Shaping a helical minibinder against Rps11

A tyrosine on a helix of the target stands at the centre of this binding site, with hydrophobic side chains running from beside it towards a neighbouring strand and loop. The target is the ribosomal protein Rps11 from an unclassified apicomplexan, possibly only one domain of it, and the binder is a 67-residue miniprotein that meets it with two helices. All structures and binding effects described here are predicted by computation, and none is measured.

Target sequence: MNIHITPINLVIKFNNKNIFITIVNTVLNKVLGVYSCGSCGFKGRRKNSPFAASQLAKKVALKLLSAGYFYCNISFNGISSHRYIILNTLIKTSLKDKNLTLVSIKDTTSVPFNGCRPSKRKSR

Starting binder sequence: PPSEEEKIRYKARIKIIEEIMEMMREYLRRHAGDDDDDEDKEIKERLRKMLKEYSEMIKKLREKLAQ

A model of the two together, with the target as the first chain:
Amino acid sequence: MNIHITPINLVIKFNNKNIFITIVNTVLNKVLGVYSCGSCGFKGRRKNSPFAASQLAKKVALKLLSAGYFYCNISFNGISSHRYIILNTLIKTSLKDKNLTLVSIKDTTSVPFNGCRPSKRKSR
Amino acid sequence: PPSEEEKIRYKARIKIIEEIMEMMREYLRRHAGDDDDDEDKEIKERLRKMLKEYSEMIKKLREKLAQ
């Protein structure tokens, strides 16, 4: 097992149908993996359920621990009550008595002008 | 008694747990007056349970620091 000192970045995106977790290595500036509730076998409305969120987070946590990543930064994009389920699962999941250590938690849900849908059209 | 490295890790873990707890408290404050359906009631109950669990986790970590 290789142990990585540099924190891995987890970008957690919510939409009204699904939850995505993207594993990003900032040193390499590469996406190492993308996981979703669909990739965990959930379908339809179940992709946005509390159980799906916990299973997705557990899968990601185990994947990181097995690869030797014990430090991570969390970045949330999107509003969801499932944030807390994901955080809870991440801090509680262990592999052979090793846990993830969260270094920081940030919310990137803010809507910058260049990244948002246009507001109301035609009513200027 | 824990090493200096372990103390740094315990303090960092306490800090992040406290940050998560504040996020959960803020959610409960913002939605305190909502007309909750069953799903919303379950979410709030889960957050209250997690706040209790996290408070106990912090107590245990502080006990380890105080050795």

The tyrosine is the target's Tyr84. At the outset, the binder's first helix (Arg13 to Met24 at the interface) runs from the target's Ile91, Leu102 and Ile105 to this ring, while its second (Ile43 to Tyr54) follows the target helix from Ser81 to Lys92. Each step changes the binder and is compared with the reference, meaning the best design so far.

The first step makes M24S and E53Q. The binder's Met24 rests on the target's Tyr84, and its Glu53 forms a salt bridge with the target's Lys92. These changes render the binder much less potent in the prediction, and no reliable complex emerges. Serine offers the ring little nonpolar surface and glutamine has no charge, so either could be responsible.

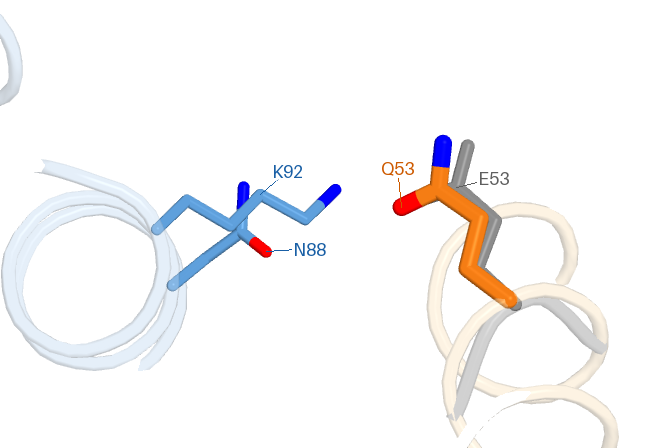
E53Q on the reference pose near the target's Asn88 and Lys92, with the old side chain in gray, the new one in orange and target residues in blue. Throughout, dashed lines are the polar contacts of just the one model drawn; a bond that most other predictions lack is treated as absent in the text.

The next step pairs R13K with R46H. Arg13 donates a hydrogen bond to the backbone of the target's Ile91, and Arg46 lies against its Ile85. Where these changes are made, predicted affinity falls sharply and the binder's placement becomes uncertain. Both replacements are shorter than arginine and may fail to reach the same partners.

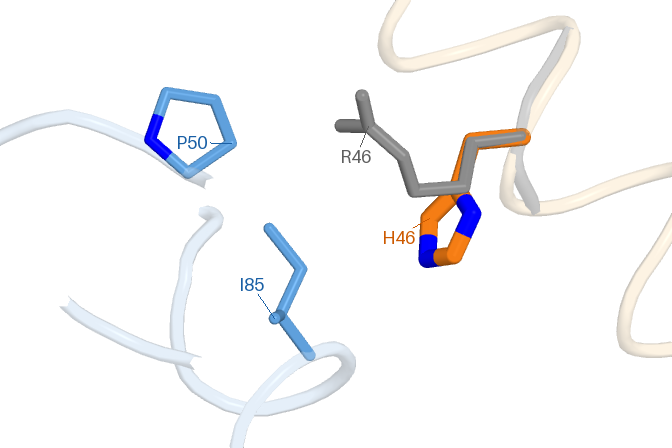
R46H on the reference pose, with the target's Pro50 and Ile85.

R9I and M50Q follow. Arg9 only grazes the target's Tyr71, whereas Met50 sits against its Tyr84 and Asn88. If the pair is applied, binding is expected to go down steeply, and no dependable pose remains. A polar amide beside the tyrosine is a plausible cause, although its effect cannot be separated from that of R9I.

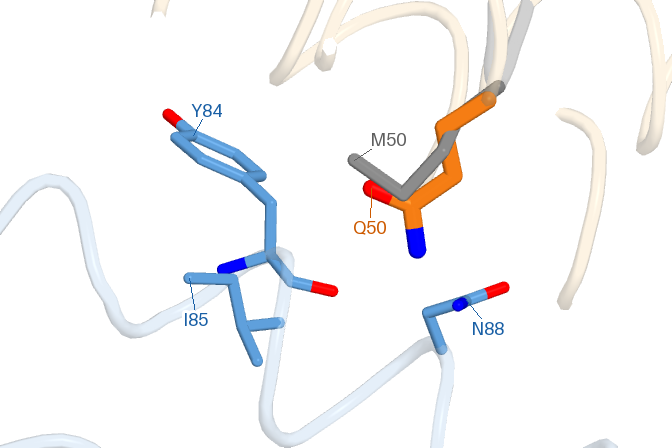
M50Q on the reference pose, with the target's Tyr84, Ile85 and Asn88.

I16Y and M23F put aromatic rings on the first helix, where Ile16 contacts the target's Leu102 and Ile105, and Met23 its Tyr84 and Ile105. They render the modelled binder far less potent, with no well-defined complex. The rings may be too bulky or rigid for the space beside the target's Ile105.

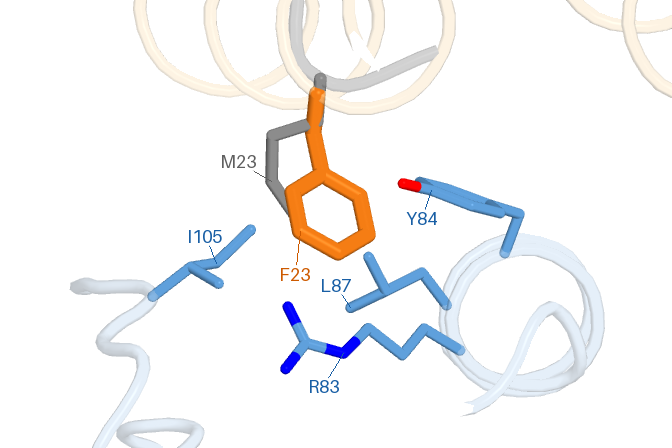
M23F on the reference pose, with the target's Arg83, Tyr84, Leu87 and Ile105.

M23F is then combined with Y27F, R46Y and E53N. Met23 touches the target's Tyr84 and Ile105, Tyr27 brushes Tyr84, Arg46 meets Ile85, and Glu53 pairs with Lys92. Where all four are changed, computed affinity drops a long way and the pose is unresolved. Crowding and the removal of the salt bridge are both possible explanations.

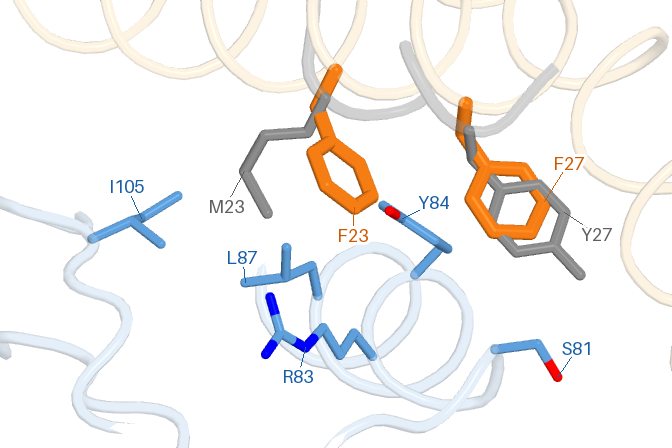
M23F and Y27F on the reference pose, with the target's Ser81, Arg83, Tyr84, Leu87 and Ile105.

The following step makes R9M and M24I, replacing a marginal contact with the target's Tyr71 and a packing contact with its Tyr84. If these are applied, predicted binding stays roughly flat. Met9 finds no lasting partner, while Ile24 still rests on the tyrosine, suggesting that another hydrophobic side chain can serve here. Elsewhere, the binder's Tyr27 gains the target's Ser81, and its Arg13 and Tyr54 lose contact with the target's Ile91.

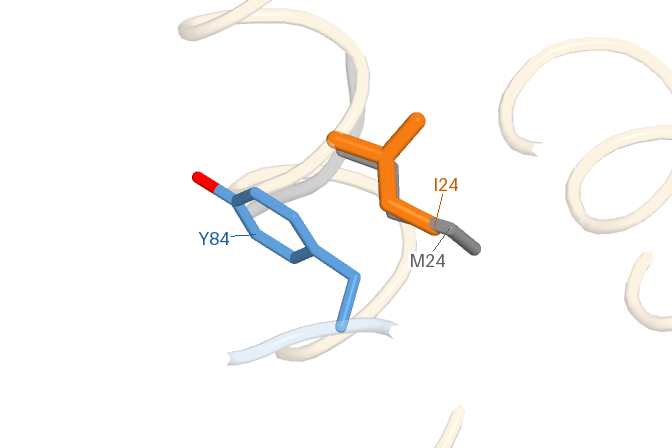
M24I beside the target's Tyr84.

R13M and E53K alter the binder residues that bond to the target's Ile91 backbone and Lys92 side chain. They render the binder markedly less potent by prediction, with no trustworthy placement. Methionine cannot donate the hydrogen bond, and lysine sets a positive charge opposite another, so both are suspect.

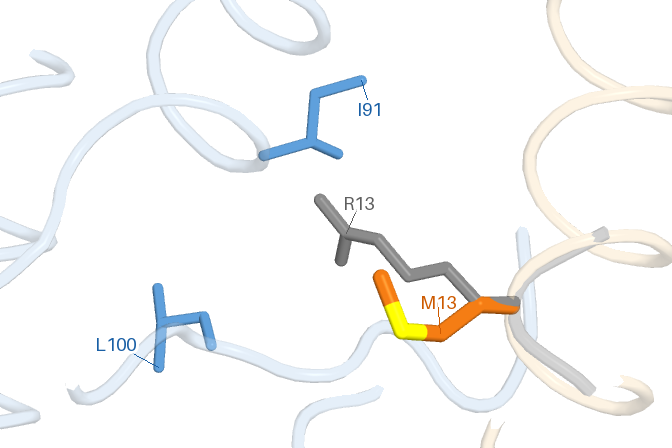
R13M on the reference pose, with the target's Ile91 and Leu100.

M50W is made alone, at the methionine lying against the target's Tyr84 and Asn88. Where this change is made, predicted affinity climbs substantially, and the variant becomes the reference. Trp50 keeps both contacts and also reaches the target's Ile85. Its broad indole probably covers more of this face of the target helix than a slender methionine can.

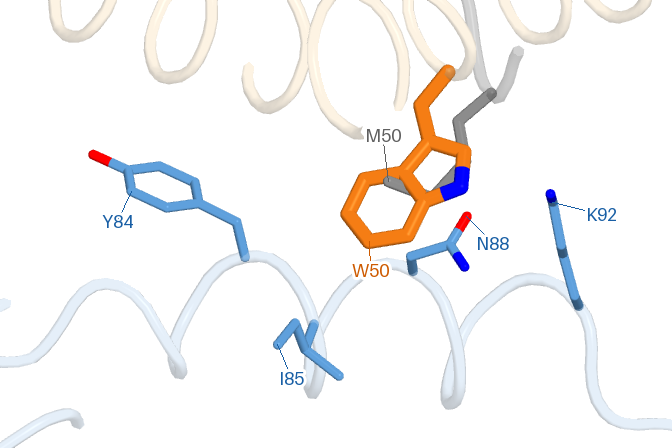
M50W with the target's Tyr84, Ile85, Asn88 and Lys92.

With Trp50 in place, the next step makes R9Q, I16L, H31V and L47G. Arg9 skims the target's Tyr71, Ile16 contacts Leu102 and Ile105, His31 has no regular partner, and Leu47 leans on Tyr84. If this set is applied, binding is expected to go down heavily, and the complex is no longer clearly defined. Glycine removes a side chain from the tyrosine and tends to destabilize helices, though the other changes may contribute.

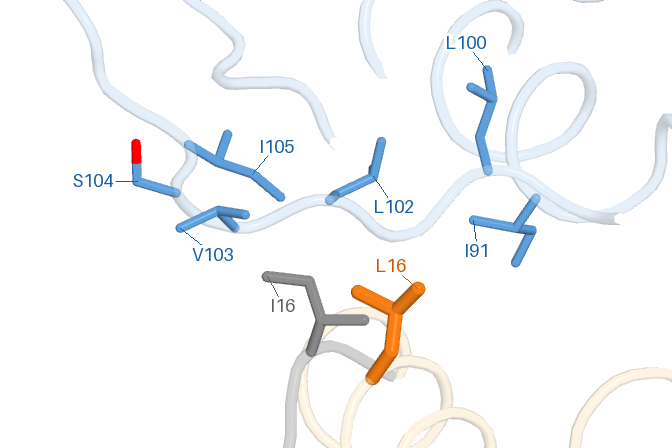
I16L with the target's Ile91, Leu100, Leu102, Val103, Ser104 and Ile105.

I16L is next paired with Y54V. Ile16 lies on the target's Leu102 and Ile105, while Tyr54 hydrogen-bonds to its Asn88 and rests against Asn88 and Ile91. The pair renders the binder much less potent in the model, leaving no credible pose. Valine has neither the reach nor the hydroxyl of tyrosine, but leucine's different branching could also matter.

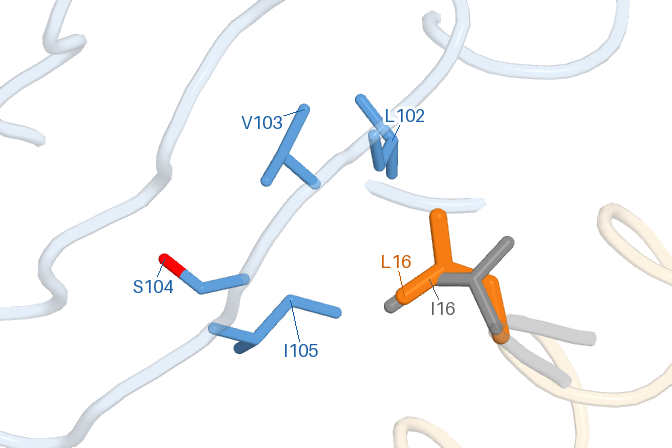
I16L with the target's Leu102, Val103, Ser104 and Ile105.

I20V and M23V shorten two side chains on the first helix. In the reference, both touch the target's Leu87 and Ile105, with Ile20 also meeting Ile91 and Met23 meeting Tyr84. Where they are made, predicted affinity slips. Val23 keeps its partners, but Val20 retains only Ile91, and the pose shifts, with the binder's Ile16 trading the target's Ile105 for Thr101. The smaller residues probably leave this hydrophobic patch underfilled.

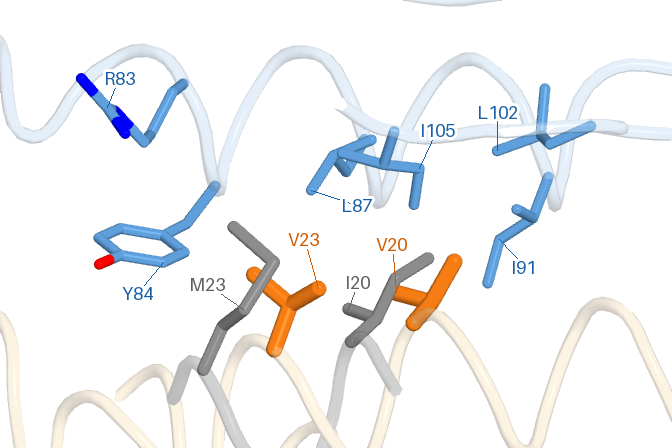
I20V and M23V with the target's Arg83, Tyr84, Leu87, Ile91, Leu102 and Ile105.

Another step combines E19Q, M24I, D40I and I43R. Glu19 is at the edge of contact with the target's Ile105, Met24 rests on Tyr84, Asp40 forms a salt bridge with Lys120, and Ile43 touches Ser81. If these are applied, binding is predicted to go up, and all four pass into the reference. Gln19 lies against the target's Ile105 and hydrogen-bonds to its backbone, while Arg43 adds a hydrogen bond to the contact with Ser81. Ile24 stays on Tyr84, and Ile40 gives up the salt bridge for a faint contact with Arg124. The new hydrogen bonds may outweigh that loss, but no single change can be credited.

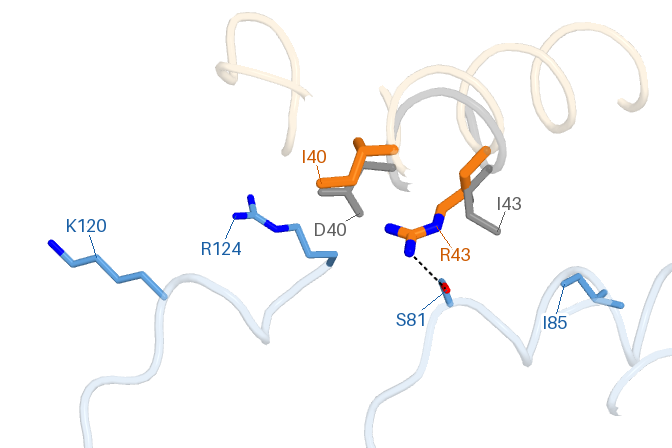
I43R and D40I with the target's Ser81, Ile85, Lys120 and Arg124.

I20W, M23I, Y27W and W50Y come next. Ile20 and Met23 cover the target's Leu87 and Ile105, Tyr27 now rests on Tyr84, and Trp50 spans Tyr84, Ile85 and Asn88. The changes render the binder far less potent by computation, and its position cannot be established. Tryptophan may overfill position 20, while tyrosine may cover less of the target at position 50.

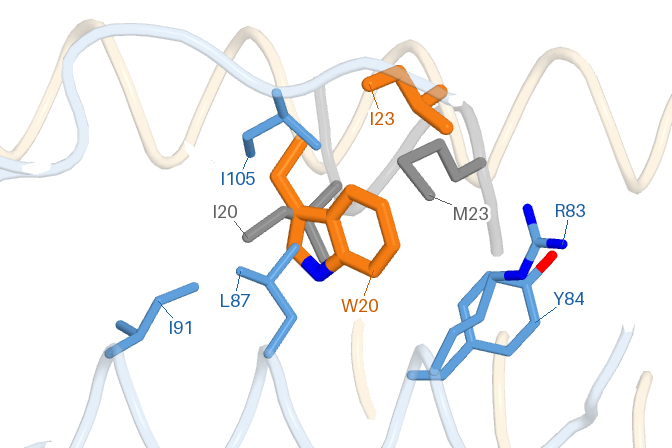
I20W and M23I with the target's Arg83, Tyr84, Leu87, Ile91 and Ile105.

R13Y and R46Y replace the arginine bonded to the target's Ile91 backbone and the one that now only brushes its Ile85. Where both are made, modelled affinity falls greatly, with no convincing complex. A rigid ring may be unable to reproduce the bond from Arg13, and the variant also loses positive charge at both positions.

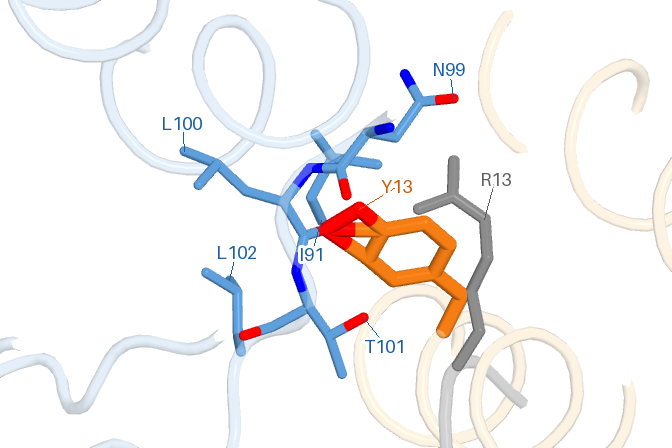
R13Y with the target's Ile91, Asn99, Leu100, Thr101 and Leu102.

D34E, S55A, E56Q and E63A affect the binder's loop and second helix, at residues with no persistent target contact. If they are applied, binding is expected to stay about level, and the reference is unchanged. The replacements make no lasting contact either, which probably explains the lack of effect.

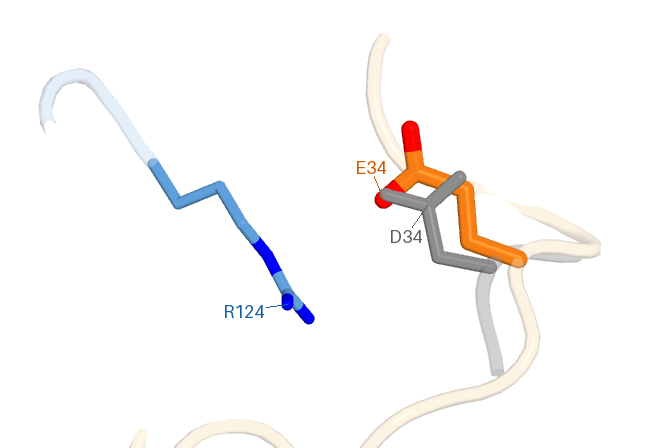
D34E with the target's Arg124.

I16V is tried with D34G. Ile16 now touches the target's Leu102, Ser104 and Ile105, while Asp34 has no steady partner. The pair renders the binder less potent in the prediction. Val16 retains only Leu102, and Gly34 remains out of regular contact. The shorter side chain seems unable to reach the target strand, although a more flexible loop could share the blame.

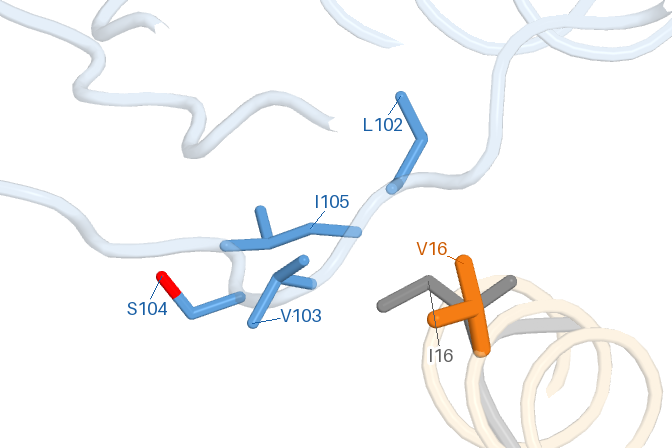
I16V with the target's Leu102, Val103, Ser104 and Ile105.

A12I and K15R change two residues of the first helix that have no stable contact with the target. Where they are made, predicted affinity climbs, and both are kept. Ile12 settles on the target's Thr101, and Arg15 lightly touches Val103. The binder's Ile16 also gains Val103, while its Arg13 exchanges the Ile91 backbone for a hydrogen bond to Asn99. Together the changes appear to extend the interface along the target loop.

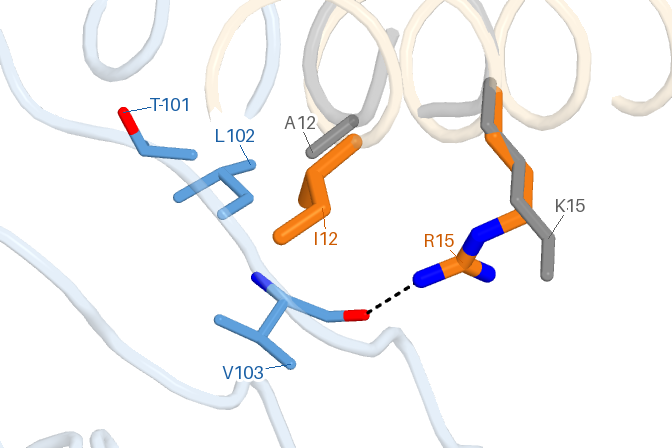
A12I and K15R with the target's Thr101, Leu102 and Val103.

This variant is the best design overall. It carries A12I, K15R, E19Q, M24I, D40I, I43R and M50W, has a confidently modelled interface, and is predicted to bind far better than the starting design.

Final binder sequence: PPSEEEKIRYKIRIRIIEQIMEMIREYLRRHAGDDDDDEIKERKERLRKWLKEYSEMIKKLREKLAQ

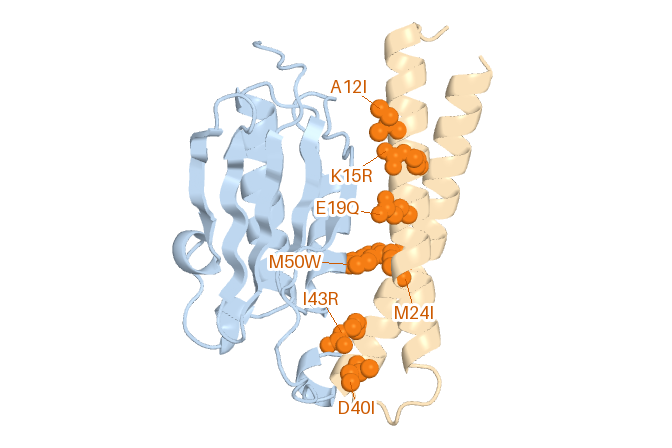
The final complex, with the target in pale blue, the binder in pale orange and side chains that differ from the start as orange spheres.

The predictions favor a binder that surrounds the target's Tyr84 with substantial hydrophobic side chains, here Met23, Ile24, Tyr27, Leu47 and Trp50. Tryptophan at position 50, reaching across to the target's Ile85, has the firmest support because it is the only change tested alone. The target's patch from Leu87 and Ile91 to Leu102 and Ile105 appears to want closely fitted aliphatic residues, with isoleucine at binder positions 16 and 20, and Ile12 extends the coverage to the target's Thr101.

Around this core, the predictions favor polar partners: the binder's Tyr54 for the target's Asn88, Glu53 for Lys92, Arg13 for Asn99 or the Ile91 backbone, and Arg43 for Ser81 and the Arg124 backbone. They argue against shrinking positions 16, 20 and 23 or filling them with aromatic rings, against small or polar residues at 24, 47 and 50, and against replacing Arg13, Arg46, Glu53 or Tyr54. These cautions all rest on combined changes, so they are less certain for any single position.